The target is a GNAT family acetyltransferase from Clostridia: MKKNVPADERQMRDMGDTPKIEETTFYHINYYLYGKAFKGSYQGMRFRLARNPLENVFFKPKEVQNAGTLMATVWPEPFSYENTDDEKKLTKEFPFSEDGKLAAVDWFNEQYESRKEEWDAAKHTDWSSLRK

Our starting minibinder: SHLMTNDEKHYMMDQVMFSALEILKKNKYDDKVAEAVFNTIMDVLDEFFEKGETKISKDLYDKLYRKLEKIVKGKMKKKDFEDLMKRIKKIMNQ

The two are predicted to dock like this:
Amino acid sequence: MKKNVPADERQMRDMGDTPKIEETTFYHINYYLYGKAFKGSYQGMRFRLARNPLENVFFKPKEVQNAGTLMATVWPEPFSYENTDDEKKLTKEFPFSEDGKLAAVDWFNEQYESRKEEWDAAKHTDWSSLRK
Amino acid sequence: SHLMTNDEKHYMMDQVMFSALEILKKNKYDDKVAEAVFNTIMDVLDEFFEKGETKISKDLYDKLYRKLEKIVKGKMKKKDFEDLMKRIKKIMNQ
């Protein structure tokens, strides 16, 4: 039985080959109030930024809105967040604020640079493992 | 024909989302209706930003109108929906 093909790759933002993951491609903090995750890929590293808890709080008071955190996760290609074993994921939480979002983007770039060999090995160039 | 920076795109999204929130709260729509409206707007604008589009078009507005109209049918007063769409159009024409 074949393993899962990356089922949600079409929904992920490919950051391409820019010098780094750019903060300006992320949504403003208000995006994260309605239970939706931002997902992307950069040079073999996949990442996700989402409110924790992941729920729609857009109509709630600011105290409720700001009580959550931003949960940042990185993992190697080729699978989606949902189809990747938790052991392959590294997660860090940040304050639910614009400054916390900026810190999360910095953390993504730190993870890329500090584990570059891992991401290079994971790059989605290994379709040859499929049997024909 | 103005080419938008990413900051301008994100600011426009915030203006649209807060305008929608204002109308939905003011007219006391329940959370289910509000969530459907907000998610629909975000899905359309998210697709626009994913493509790297730098220019707002009538096609984007028309797509929003069609998708929102379908979602709110029978759930939102026509007057409130038209007020919402007028505000969105004004924001997109800035």

Every structure and outcome here comes from computational prediction, not from an experiment.

## Mutant 1

We begin with H10S/F18Y/F38L, spanning binder helices 1 and 2. The starting design cannot be placed reliably, so its contacts are unknown. Under these substitutions, the predicted interface becomes far stronger, and this mutant is now our reference, the best design so far.

Ser10 hydrogen-bonds to the backbone of target His28, Tyr18 reaches target Asn30 and Phe58, and Leu38 lies against target Phe58 and Phe59. Any of the three could contribute.

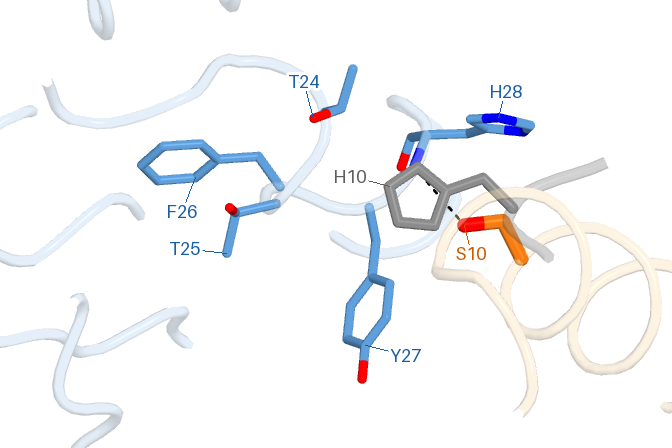
H10S near target Thr25, Tyr27 and His28, with the old side chain gray, the new one orange and target residues blue. Each close-up shows one of several predicted models, with close polar atoms joined by dashes; the text goes by what most predictions agree on, which may be fewer bonds.

## Mutant 2

A34M enlarges a helix 2 alanine that touches target Phe59. With this substitution, predicted affinity increases, and we have a new reference. Methionine meets the same ring, probably covering more of it.

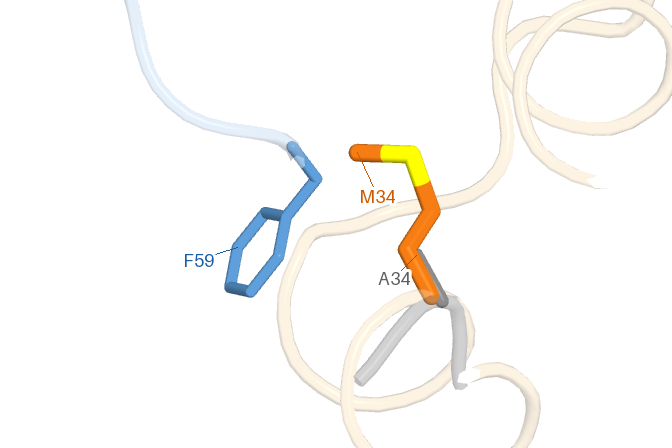
A34M beside target Phe59.

## Mutant 3

L21K replaces a helix 1 leucine resting on target Phe58 and Phe59. It seems to leave predicted affinity intact, so the reference stands. Lysine touches both rings and hydrogen-bonds to the Phe58 backbone; its hydrocarbon stem may stand in for leucine.

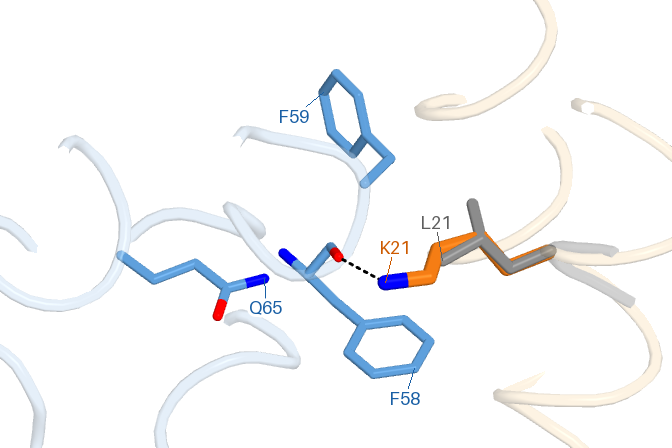
L21K near target Phe58 and Phe59.

## Mutant 4

D14M removes a helix 1 aspartate that touches target Asn30 and hydrogen-bonds to target Tyr34. The model reports impaired binding. Methionine leans on target His28, while binder Asp7 and Ser10 lose contacts there. It likely both sacrifices a polar bond and crowds its neighbors.

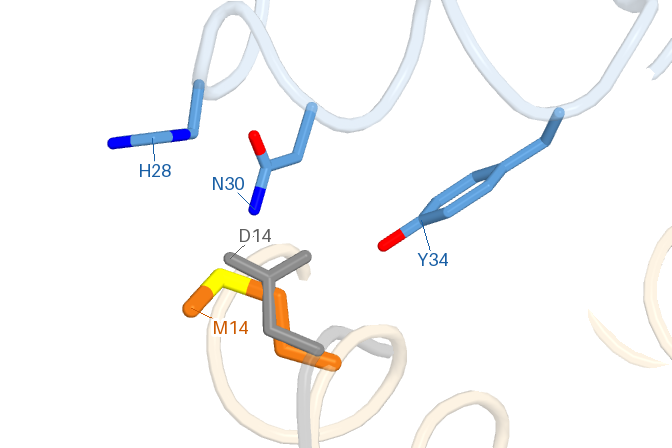
D14M among target His28, Asn30 and Tyr34.

## Mutant 5

Y11L changes a helix 1 tyrosine with no consistent target partner. The computed binding verdict: steady, and we keep the reference. Leucine reaches target His28, but a nonpolar touch there apparently adds little.

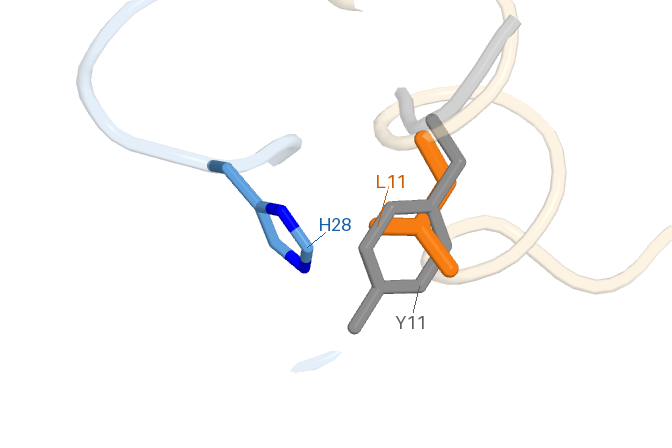
Y11L beside target His28.

## Mutant 6

M42E puts a charge in helix 2, where methionine nestles among target Tyr31, Tyr34 and Lys36. The modelled interface becomes far weaker. Glutamate forms a salt bridge with Lys36 but loses Tyr31, and binder Asn6 and Asp7 lose hydrogen bonds. The ion pair probably cannot repay the cost of burying a charge among aromatic rings.

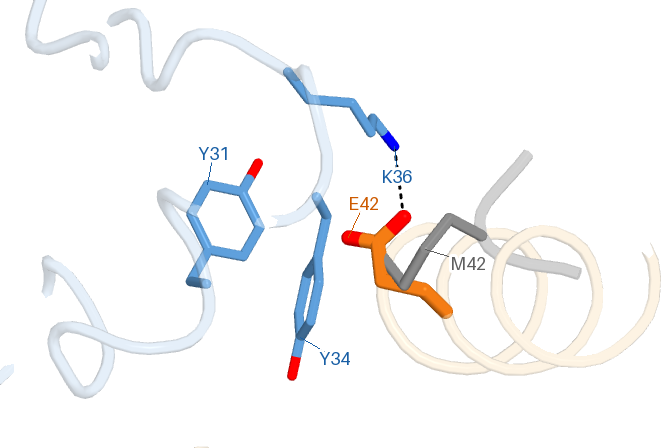
M42E among target Tyr31, Tyr34 and Lys36.

## Mutant 7

L38Y alters a helix 2 leucine that, in the reference, touches target Phe59. Affinity is expected to stay put, and leucine remains. Tyrosine spans target Phe58 and Phe59, but binder Leu21 and Lys25 lose their hold on Phe59, so gains and losses may cancel.

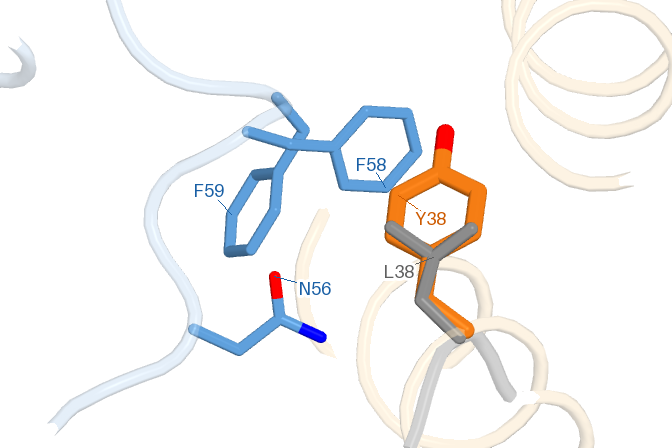
L38Y near target Asn56, Phe58 and Phe59.

## Mutant 8

Next is D14N/E35I/M42Y. Binder Asp14 contacts target Asn30 and Tyr34, Glu35 touches target Phe59, and Met42 sits among target Tyr31, Tyr34 and Lys36. The combination seems to diminish predicted affinity sharply. No dependable pose emerges, so contacts cannot tell us which substitution is responsible.

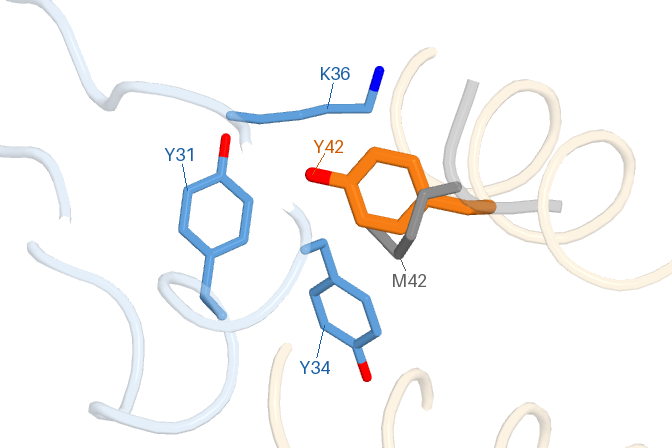
M42Y with target Tyr31, Tyr34 and Lys36.

## Mutant 9

D14N/M17V/E35H again changes Asp14, at target Asn30 and Tyr34, and Glu35, at target Phe59. It also shortens Met17, which bridges target Tyr34 and Phe58 from helix 1. The model returns greatly impaired binding, with no trustworthy placement. D14N is shared with the previous mutant, making it a suspect, but neither isolates it.

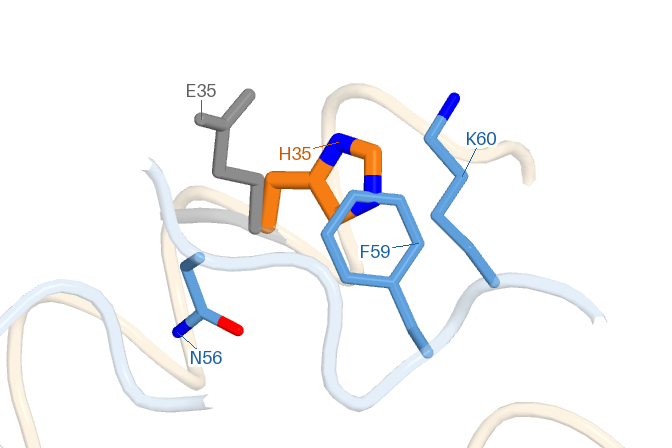
E35H, overlaid on the earlier design's pose, near target Asn56, Phe59 and Lys60.

## Mutant 10

L21K/D30S/L38I changes two leucines at the target's Phe58 and Phe59 patch, plus a loop aspartate without a regular partner. The predicted binding verdict: much worse. Lys21 and Ile38 touch both rings, but binder Asp14 and Lys25 lose their hydrogen bonds. Since L21K alone is tolerated, suspicion falls on the other two or the combination; beta-branched isoleucine may suit the helix poorly.

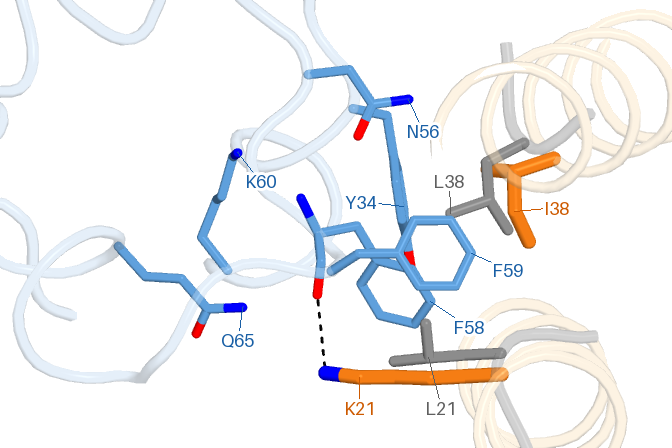
L21K and L38I near target Tyr34, Asn56, Phe58 and Phe59.

## Mutant 11

M34I revisits the binder methionine on target Phe59. The predicted interface becomes neither stronger nor weaker, and methionine stays. Isoleucine keeps the contact, suggesting that either larger hydrophobic side chain serves better than alanine.

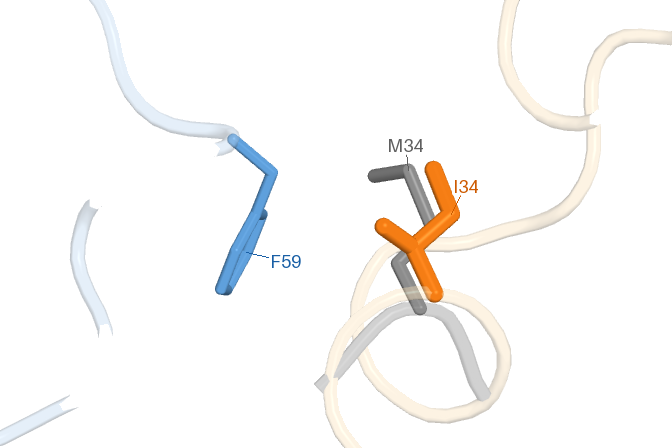
M34I beside target Phe59.

## Mutant 12

Now take K25Q/D31P/E50D. Binder Lys25 hydrogen-bonds to the backbone of target Phe59, Asp31 touches that residue and pairs with target Lys60, and Glu50 grazes target Arg10. With these substitutions, computed affinity decreases.

Asp50 forms a salt bridge with target Arg13, but Gln25 and Pro31 only brush Phe59, and binder Met34 loses it. A looser grip on that ring is the likely cost.

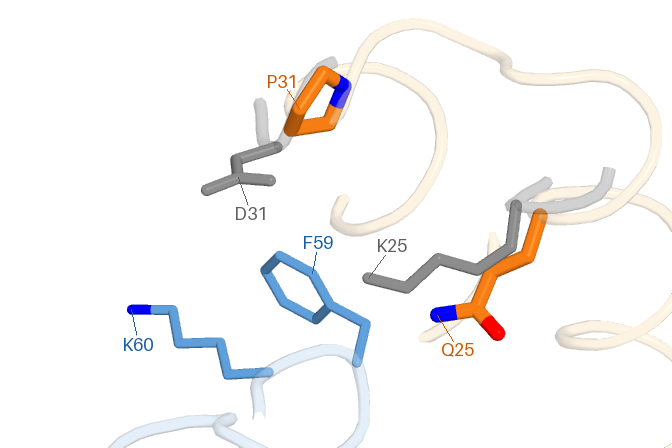
D31P and K25Q near target Phe59 and Lys60.

## Mutant 13

K26A trims a helix 1 lysine that makes no lasting target contact. Modelled affinity appears intact, and the reference is unchanged. Alanine finds no partner either, which probably explains the indifference.

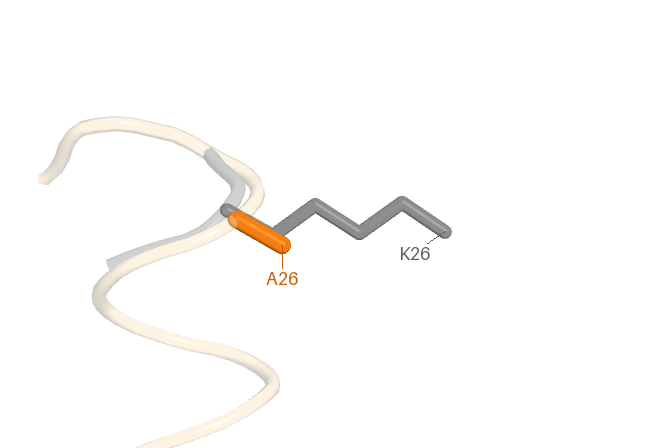
K26A, with no target residue close enough to draw.

## Mutant 14

S10A removes the hydroxyl from the binder serine that touches target His28 and bonds to its backbone. The model predicts severely impaired binding. Alanine touches target Tyr27 and His28, but that hydrogen bond is gone, along with those from binder Asn6 and Asp7. The hydroxyl plausibly anchors this whole polar network.

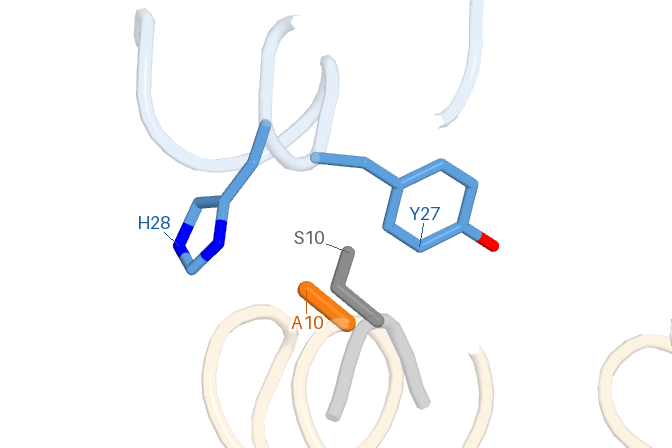
S10A beside target Tyr27 and His28.

## Mutant 15

K9Y/M34H/M42R changes Lys9 on target Tyr27, Met34 on target Phe59, and Met42 among target Tyr31, Tyr34 and Lys36. The verdict on predicted binding: far worse. There is no reliable pose to inspect. Arginine may be unwelcome beside the positive Lys36, but we cannot separate the three effects.

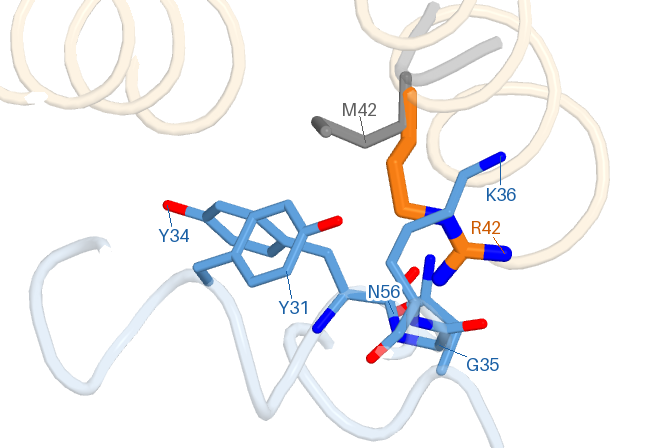
M42R, overlaid on the earlier design's pose, near target Tyr31, Tyr34 and Lys36.

## Mutant 16

Y11Q/D31V/E35L replaces the unengaged Tyr11 and two helix 2 acids touching target Phe59, with Asp31 also pairing with target Lys60. The computed interface becomes much weaker.

Val31 and Leu35 still touch Phe59, Leu35 adds target Asn56, and Gln11 finds no steady partner. The salt bridge disappears, and these positions may prefer polar residues, but the contacts do not readily explain so large a drop.

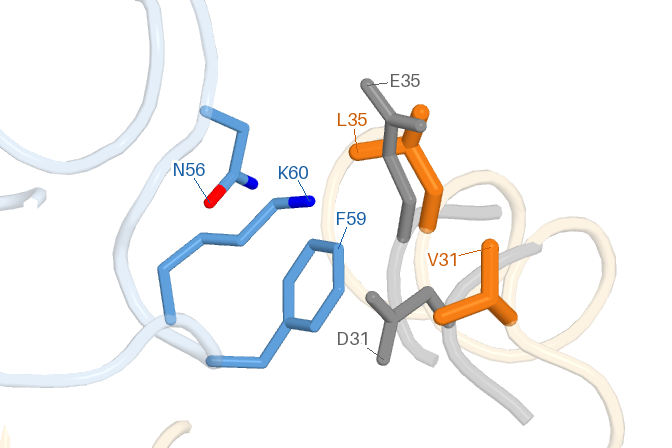
E35L and D31V near target Asn56, Phe59 and Lys60.

## Mutant 17

Y11N puts a short amide in place of that unengaged helix 1 tyrosine. Predicted affinity increases, making this the reference. Asn11 hydrogen-bonds to target His28, and binder Ser10 gains another bond to it. Farther away, binder Asp46 switches its salt bridge from target Lys36 to Arg13, and Asp31 loses its bridge to target Lys60. Asparagine seems to offer a reach and polarity for His28 that tyrosine, leucine and glutamine do not.

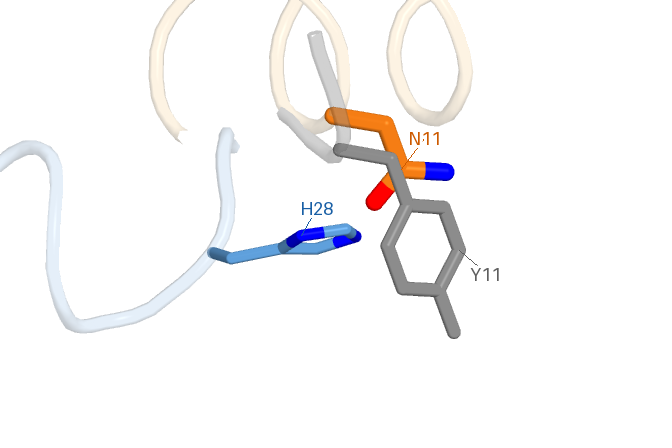
Y11N beside target His28.

## What this target wants

The best design overall is mutant 17, carrying H10S/Y11N/F18Y/A34M/F38L, with a confident pose and far better predicted binding than the start: SHLMTNDEKSNMMDQVMYSALEILKKNKYDDKVMEAVLNTIMDVLDEFFEKGETKISKDLYDKLYRKLEKIVKGKMKKKDFEDLMKRIKKIMNQ

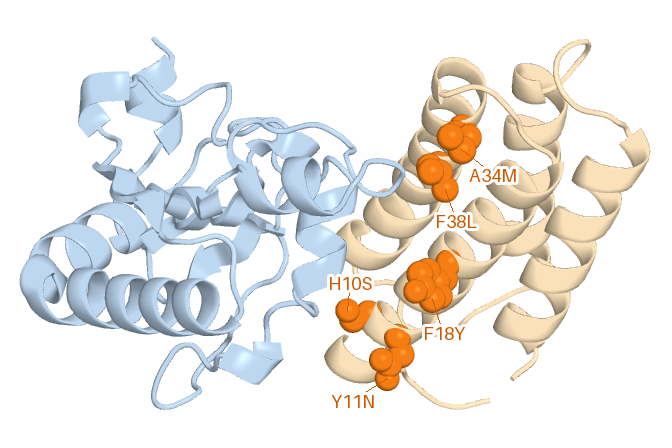
The final complex, with the target pale blue, the binder pale orange and side chains that differ from the start as orange spheres.

The predictions favor three features. First, around target His28, they favor short hydrogen-bonding side chains on the binder: serine at 10 above all, with asparagine at 11 and aspartate at 7.

Second, they favor enclosing target Phe58 and Phe59 with binder Met17, Tyr18, Leu21, Met34 and Leu38, edged by Lys25, Asp31 and Glu35. There is some latitude here: lysine at 21, isoleucine at 34 and tyrosine at 38 are each tolerated singly.

Third, at target Tyr31 and Tyr34, they favor hydrophobic Met42 on the binder, with Asp14 hydrogen-bonding to Tyr34. Nearby, binder Asp43, Asp46 and Glu50 form salt bridges with the target's Lys36, Arg13 and Lys39, though none is tested alone.

They argue against removing the hydroxyl at 10, putting methionine at 14, or placing a charge at 42, even one that gains a salt bridge. Less certainly, since those substitutions come in groups, they also discourage stripping the binder's charged rim around target Phe59.